Biochemist: What surface does this minibinder cover on gp38, the Yersinia tail assembly chaperone?

The target is: MKINILDKNGFYVEDHVEGELPTYWTKDLVGNGYYKAQYQEANIDVDTGEWTGGTWVETSGPSLDDLNRAKQQFNDDSIIKKNQMINDASTRISILNDRIEIGEERQDELLEWKLYRIALDDIDISIIPIVWPVIPSR

The starting binder is: QSIREEAFMYFLFYIKEFEKDEGFEVDFDDFNDLFDFFYEEFKEGINPKELRRNLREKYREIKEARRRQ

Folding the sequences together gives this model.
């Protein structure tokens, strides 16, 4: 049977599905949609540690620090992705140049990859939304 | 800080949480579609609890659609 573990003040800690019962717990599962949920106004059975008849309340939204961390992570990830895609394009362009040098007709494909790499270089990750160019199919 | 930038910061926080919780990373097009959906509700002043819940429902719809492909 799935239950929710509570701390001594009724805050949601984690789900519990097996093993011995924790000190404080409830069968009234919190579900989704909460950042920091507290089970308020419950009756507490001192013998079992079970909390019943309460109401889940959102006690906090994401802090400014949480929001800034999420944005910083997005910026860091976007820079890494941009660089990886540029590097991959550069490798493809290098190989295509070699094939053209030995007589293969790859000029259209080379142009597509060069345009793609230029589009990547032009991306300003500070502009929302970021529109990533479509990778050439060839 | 514009209202669009503020909305994006909340959106990023929620999407990262959903991806961590449910193990499904949205692609670029779905990411932008989800933000457009979220931003329209954010502009209308939908309360934060409903904003997050509605975003998760839309995210789950995309997740289920991609699993059938």
């Amino acid at each position: 049977m799935k239950i929710n573990i509570l701390d001594k003040n009724g805050f949601y800690v984690e789900d519990h599905v097996e093993g011995e019962l924790p000190t404080y717990w409830t069968k009234d599962l919190v579900g989704n949609g909460y950042y920091k949920a507290q089970y308020q106004e419950a009756n507490i059975d001192v013998d079992t540690g079970e909390w019943t008849g309460g109401t889940w309340v959102e006690t906090s939204g994401p802090s400014l620090d949480d929001l800034n961390r999420a944005k910083q992570q997005f910026n860091d990830d976007s820079i890494i992705k941009k660089n990886q895609m540029i590097n991959d394009a550069s490798t493809r362009i290098s190989i295509l140049n070699d094939r053209i040098e030995i007589g293969e007709e790859r000029q259209d494909e080379l142009l597509e990859w060069k345009l793609y790499r230029i589009a990547l270089d032009d991306i300003d990750i500070s502009i929302i939304p970021i529109v990533w160019p479509v990778i050439p199919s060839r | 800080q514009s209202i669009r930038e503020e909305a994006f910061m909340y959106f990023l926080f929620y999407i990262k949480e959903f991806e961590k919780d449910e193990g499904f990373e949205v692609d670029f097009d779905d990411f932008n579609d989800l933000f457009d959906f979220f931003y329209e509700e954010f502009k209308e002043g939908i309360n934060p609890k409903e904003l997050r819940r509605n975003l998760r429902e839309k995210y789950r719809e995309i997740k289920e659609a991609r699993r059938r492909q």

Structural biologist: It covers a helical face of the target, including L67, A70, K71, F74 and K81, flanked by loops carrying Y35 and P62 on one side and I128 to W132 on the other. The binder's first two helices supply most contacts. All structures and binding effects here are computed, and none is measured.

Biochemist: We compare each mutant with the reference, the best design so far. What does F13M+N32L do?

Structural biologist: It is predicted to impair binding severely, with no reliable pose. In the reference, F13 rests against target Y35, P62 and D66, while N32 hydrogen bonds to the backbone of target I130. Leucine's side chain cannot make that bond, but either substitution could be responsible.

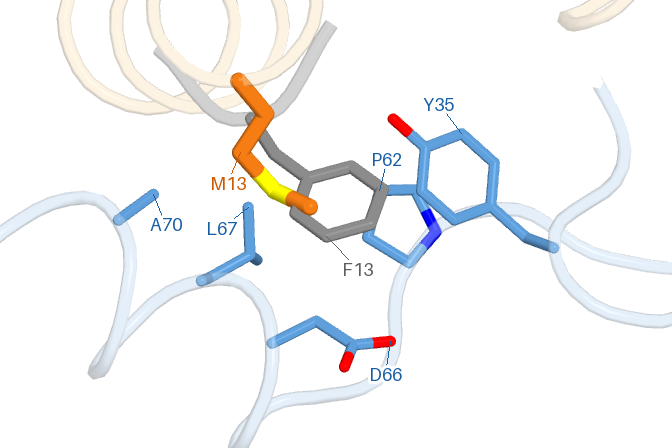
F13M, with the old side chain gray, the new one orange, and target Y35, P62, D66, L67 and A70 blue. Each close-up shows one of several predicted models, with close polar atoms joined by dashes; the discussion ignores those that don't recur across predictions.

Biochemist: And F13H alone?

Structural biologist: That is predicted to diminish binding. Histidine keeps the same neighbors, reaches target L67 and hydrogen bonds to target Y35. Its small polar ring probably suits this largely nonpolar patch less well, despite the added bond.

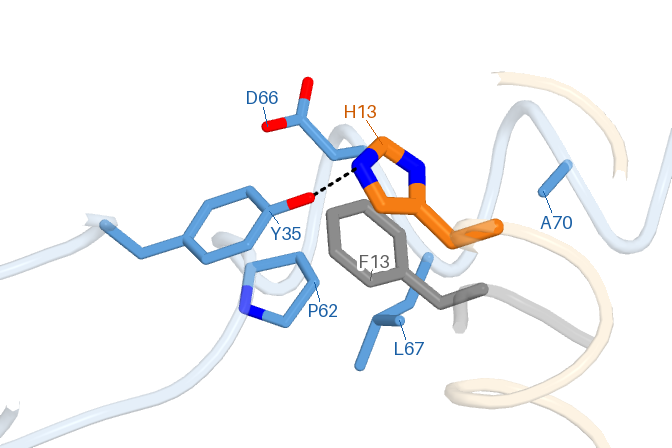
F13H beside target Y35, P62, D66, L67 and A70.

Biochemist: How about F28W+F35M, in helix 2?

Structural biologist: Predicted binding is essentially unchanged. Tryptophan lies against target K81 and W132, as phenylalanine does, while methionine gives up binder F35's contact with target I128. The pair is tolerated, though opposing effects could cancel.

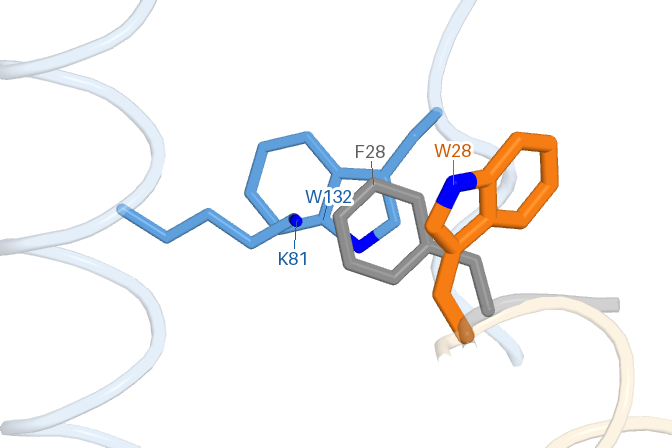
F28W with target K81 and W132.

Biochemist: What about F8Y+Y10R, in helix 1?

Structural biologist: The pair is predicted to diminish binding sharply, and the binder cannot be placed with confidence. F8 normally sits against target F74 and I128, and Y10 against target P62 and L67. A hydroxyl or a charge might be costly to bury among these nonpolar groups.

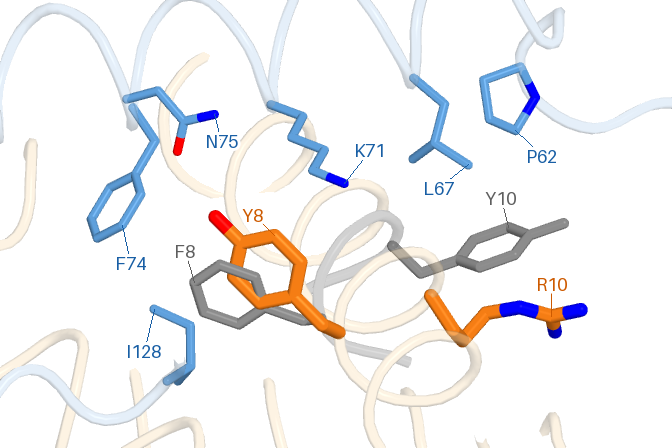
F8Y+Y10R with target P62, L67, K71, F74, N75 and I128.

Biochemist: What happens with Y10F+K49E?

Structural biologist: Binding is predicted to hold steady. Phenylalanine preserves the contacts with target P62 and L67, suggesting the hydroxyl is dispensable. In helix 3, glutamate loses K49's contact with target Y34 at no evident cost.

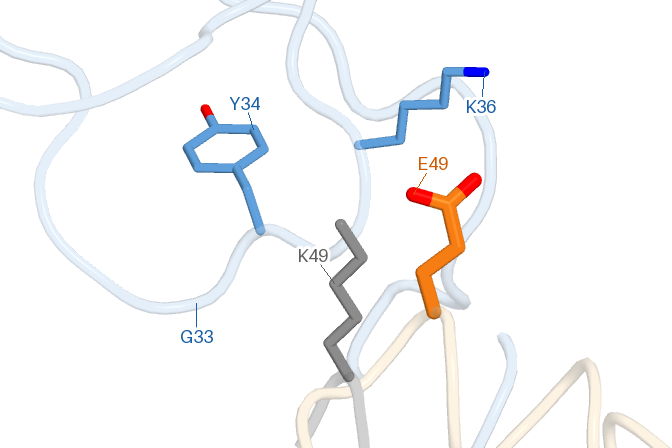
K49E near target G33, Y34 and K36.

Biochemist: And R4A+F31I?

Structural biologist: The prediction hardly moves. Alanine loses R4's hydrogen bond to the target I128 backbone, isoleucine only grazes target F74 where F31 rests on it, and binder L12 leaves target A70. The contacts don't explain why these losses are tolerated.

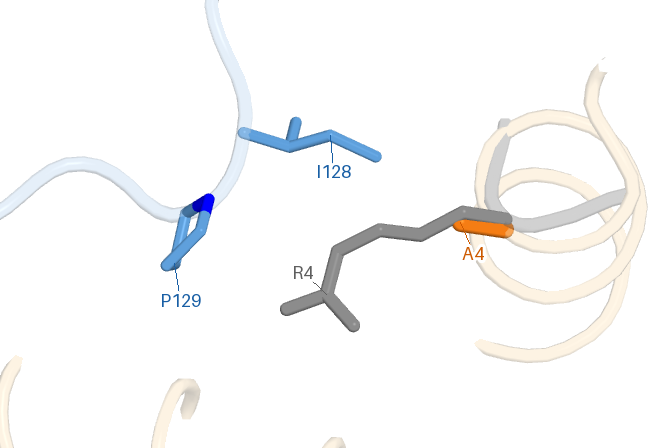
R4A beside target I128 and P129.

Biochemist: What does L12F do, midway along helix 1?

Structural biologist: This substitution is predicted to impair binding. Leucine fits against target A70, K71 and F74. Phenylalanine trades K71 for target Q73, and binder E17 picks up target Y35. I infer that the larger, flat ring fits this spot less well.

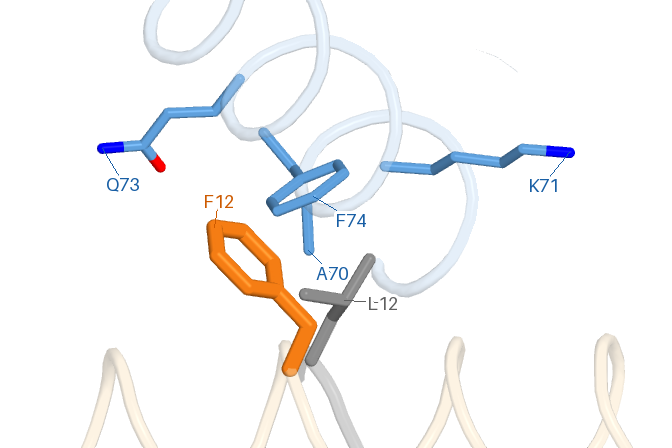
L12F among target A70, K71, Q73 and F74.

Biochemist: How does F8V+F13H fare?

Structural biologist: It is predicted to impair binding greatly, leaving no trustworthy pose. F13H alone is less damaging, so F8V appears to add to the loss. Valine is probably too short to span target F74 and I128 as phenylalanine does.

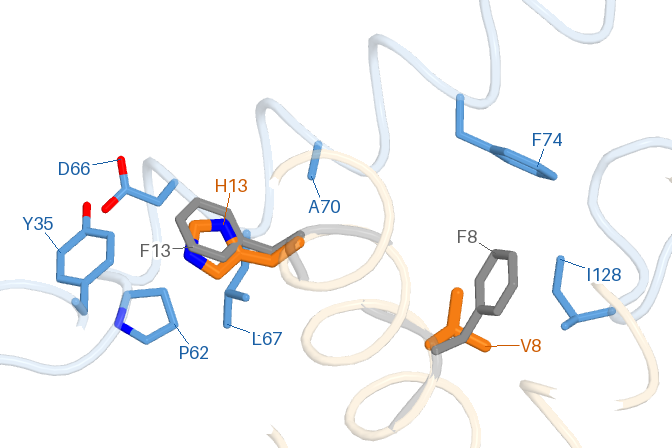
F8V+F13H laid onto the earlier design's pose, with target Y35, P62, D66, L67, A70, F74 and I128.

Biochemist: And Y10V+F28V?

Structural biologist: Together they are predicted to diminish binding. V10 keeps target L67 but loses P62, and V28 keeps target W132 but loses K81. Shorter reach is a plausible cause at either position, and valine also favors helices poorly.

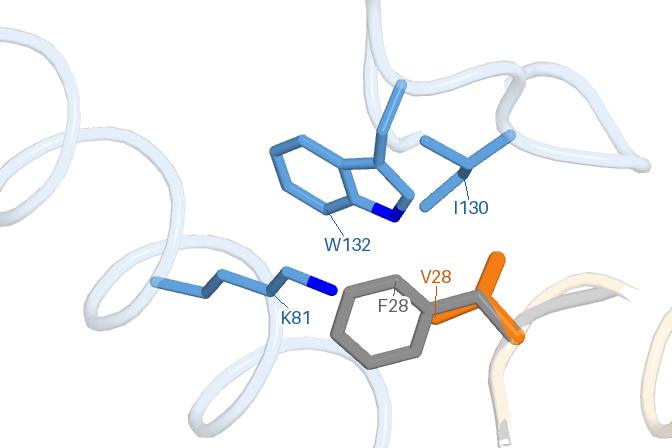
F28V with target K81, I130 and W132, the old binder laid onto the new pose.

Biochemist: What about L12R?

Structural biologist: Arginine is predicted to impair binding drastically, and no dependable pose emerges. It would put a long, charged side chain into leucine's nonpolar seat by target A70 and F74, next to the positive target K71. Both burial and repulsion could count against it.

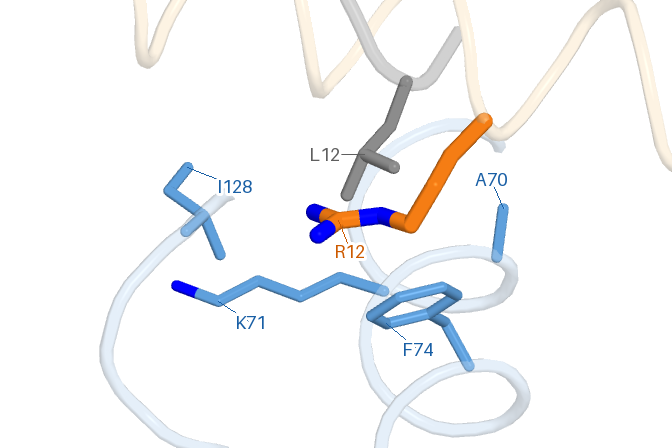
L12R with target A70, K71, F74 and I128.

Biochemist: What does M9K do, one helical turn earlier?

Structural biologist: It is predicted to boost binding and becomes the reference. Methionine touches target L67, N68 and K71. Lysine keeps L67 and K71 and hydrogen bonds to N68, while binder F8 also gains target K71. Lysine's hydrocarbon stem seems to replace methionine's packing while its tip finds a polar partner.

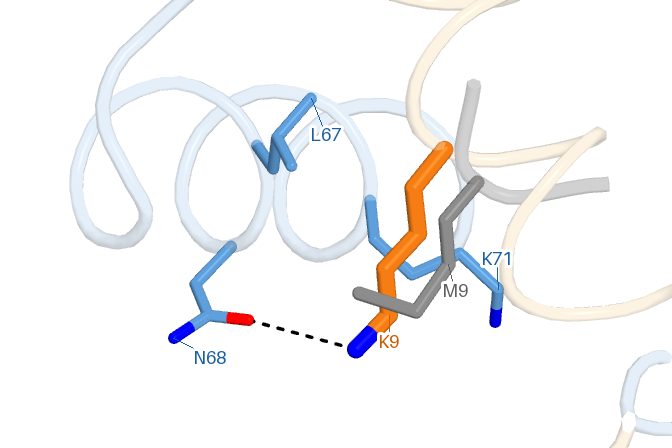
M9K beside target L67, N68 and K71.

Biochemist: And R4K+F13I on that background?

Structural biologist: This mutant is predicted to improve binding, so both substitutions carry forward. K4 keeps the hydrogen bond to target I128's backbone and now also leans against that residue, as does binder E5. Isoleucine retains F13's current neighbors, target Y35, P62, D66 and A70, and adds L67. Closer nonpolar packing may help at both sites, but I can't divide the credit.

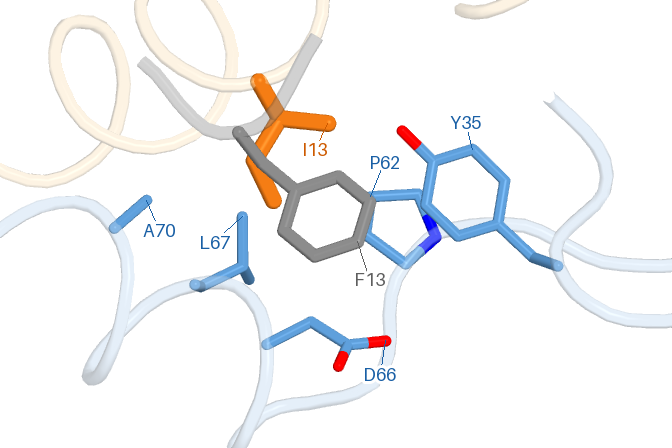
F13I among target Y35, P62, D66, L67 and A70.

Biochemist: How about K4P+E17H?

Structural biologist: That combination is predicted to diminish binding heavily. E17 only brushes target G33 and Y35, whereas histidine hydrogen bonds to target E58 and the G33 backbone and touches target Y34. Proline, however, loses the bond to target I128 and may distort helix 1. The pose shifts: binder F28 gains target F74, D77 and S78, but K9 loses target L67 and N68, and E5 loses I128. The new contacts apparently fail to compensate.

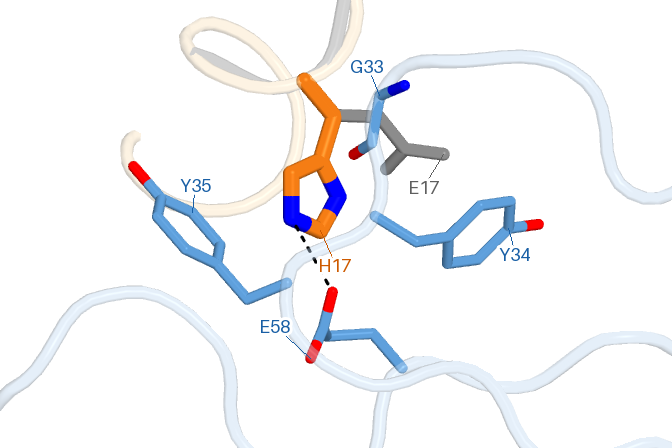
E17H with target G33, Y34, Y35 and E58, the old binder laid onto the new pose.

Biochemist: What happens with E5G+K20M?

Structural biologist: These are predicted to impair binding. Glycine drops E5's contact with target I128, and neither residue at position 20 consistently meets the target. Binder K4 and F28 lose packing against target I128 and W132, respectively, although binder P48 and K49 reach target E58 and V30. Glycine may loosen helix 1, but its effect isn't isolated.

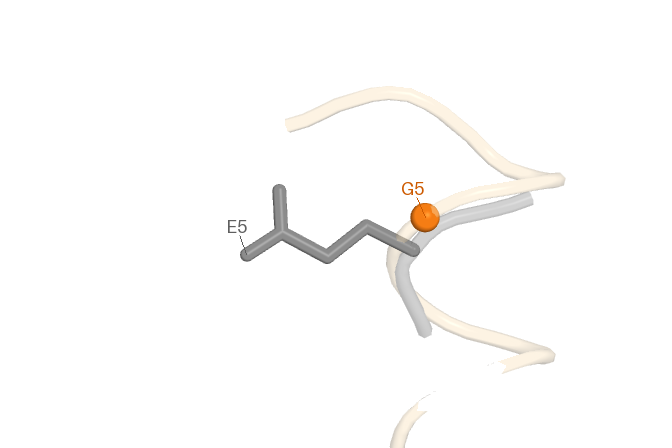
E5G, with the old binder laid onto the new pose and no target residue close enough to draw.

Biochemist: And F28D+D29E, in helix 2?

Structural biologist: The pair is predicted to boost binding and joins the reference. Where phenylalanine simply lies against target K81, aspartate forms a salt bridge with it, while still touching target W132. Position 29 has no lasting target contact before or after. Charge pairing is the likely explanation, though glutamate could also help by stabilizing the helix.

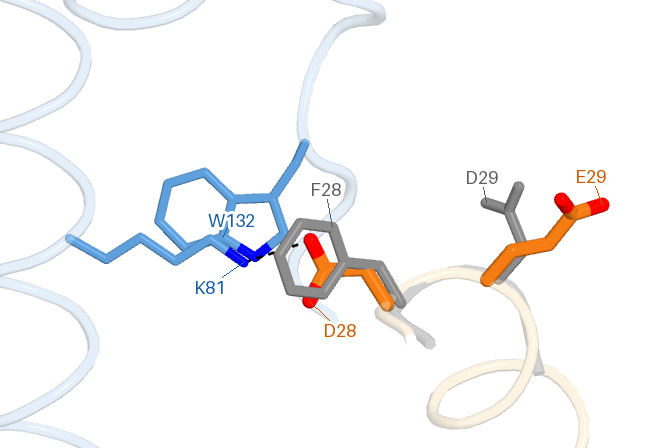
F28D+D29E with target K81 and W132.

Biochemist: What about K49T?

Structural biologist: It leaves predicted binding about the same, so K49 stays. In the current reference this lysine makes no persistent target contact, and neither does threonine.

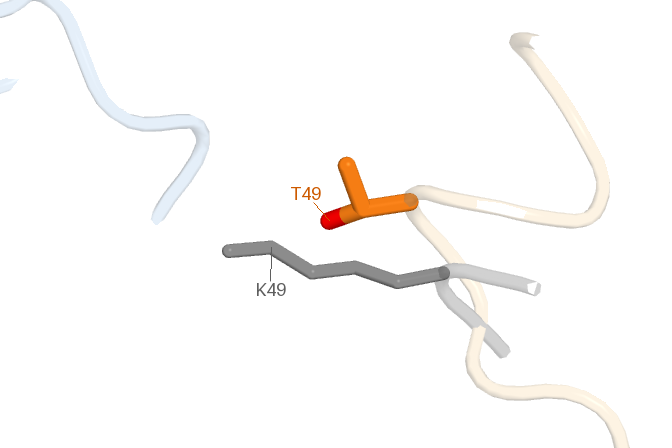
K49T, with no target residue close enough to draw.

Biochemist: How does I13Y compare?

Structural biologist: No appreciable change in binding is predicted, and isoleucine stays. Tyrosine keeps target P62 and D66 but loses Y35, L67 and A70. Binder Y14 and R52 gain target P62 and Y35, respectively, which may offset those losses.

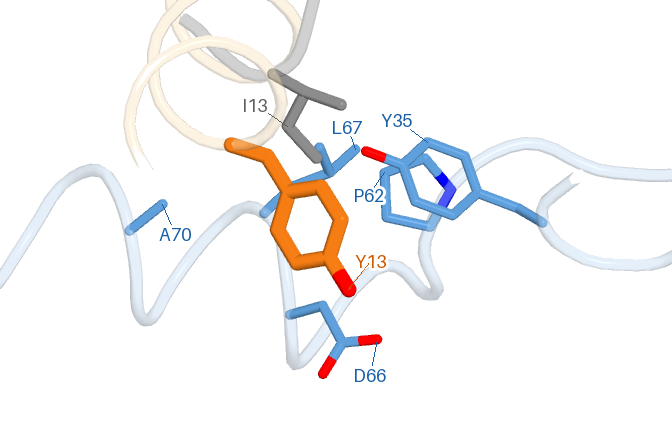
I13Y with target Y35, P62, D66, L67 and A70.

Biochemist: And E17K+F31Y?

Structural biologist: This mutant is predicted to impair binding substantially. Lysine just skims target G33, where glutamate skims G33 and Y35, and tyrosine keeps F31's contact with target F74. Those small differences don't explain the drop, though the reversed charge or added hydroxyl might contribute.

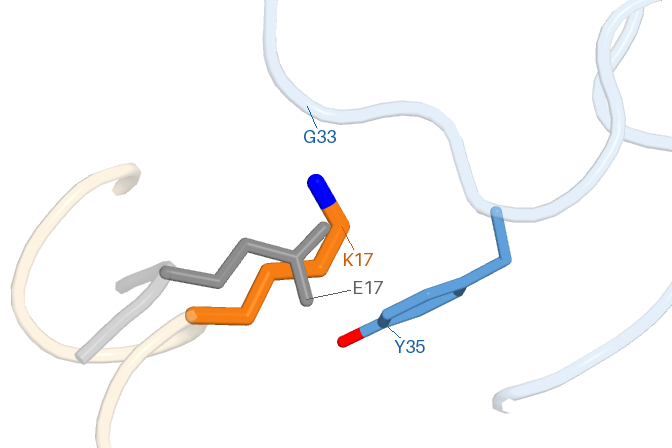
E17K near target G33 and Y35.

Biochemist: Which design comes out best overall?

Structural biologist: The one carrying R4K+M9K+F13I+F28D+D29E. It has a confidently modelled interface and is predicted to improve binding greatly over the start.

Its sequence is: QSIKEEAFKYFLIYIKEFEKDEGFEVDDEDFNDLFDFFYEEFKEGINPKELRRNLREKYREIKEARRRQ

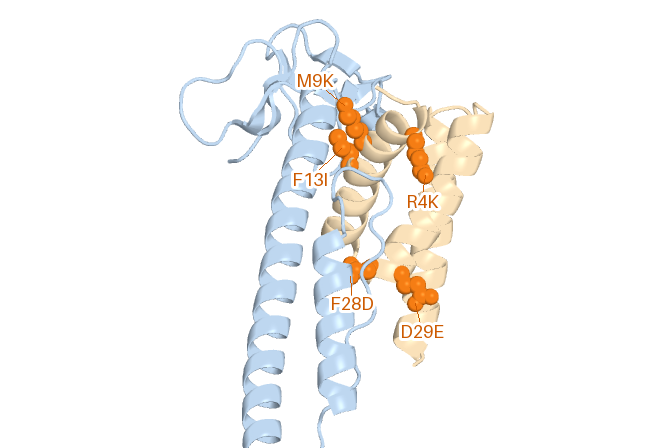
The final complex, with the target pale blue, the binder pale orange and side chains that differ from the start as orange spheres.

Biochemist: So what does this target want from a binder?

Structural biologist: The predictions favor a nonpolar core on helix 1: phenylalanine at 8 against target F74 and I128, an aromatic ring at 10 over target P62 and L67, and leucine at 12 against target A70, K71 and F74. Position 13 takes isoleucine or a large aromatic ring. On helix 2, F31 and F35 extend the packing, though both can be replaced in some combinations.

Around that core, the predictions favor polar groups with partners: K9 with target N68, D28 with target K81, and K4 and N32 with the backbone of the target's I128 to I130 loop. Only K9's benefit is shown in isolation.

They argue against arginine or phenylalanine at 12, histidine at 13 and probably valine at 8. Paired substitutions also suggest caution with proline or glycine early in helix 1, arginine or valine at 10, changes at 17, tyrosine at 8 or 31, valine at 28 and losing N32. An extra hydrogen bond seems most useful when the surrounding packing stays intact.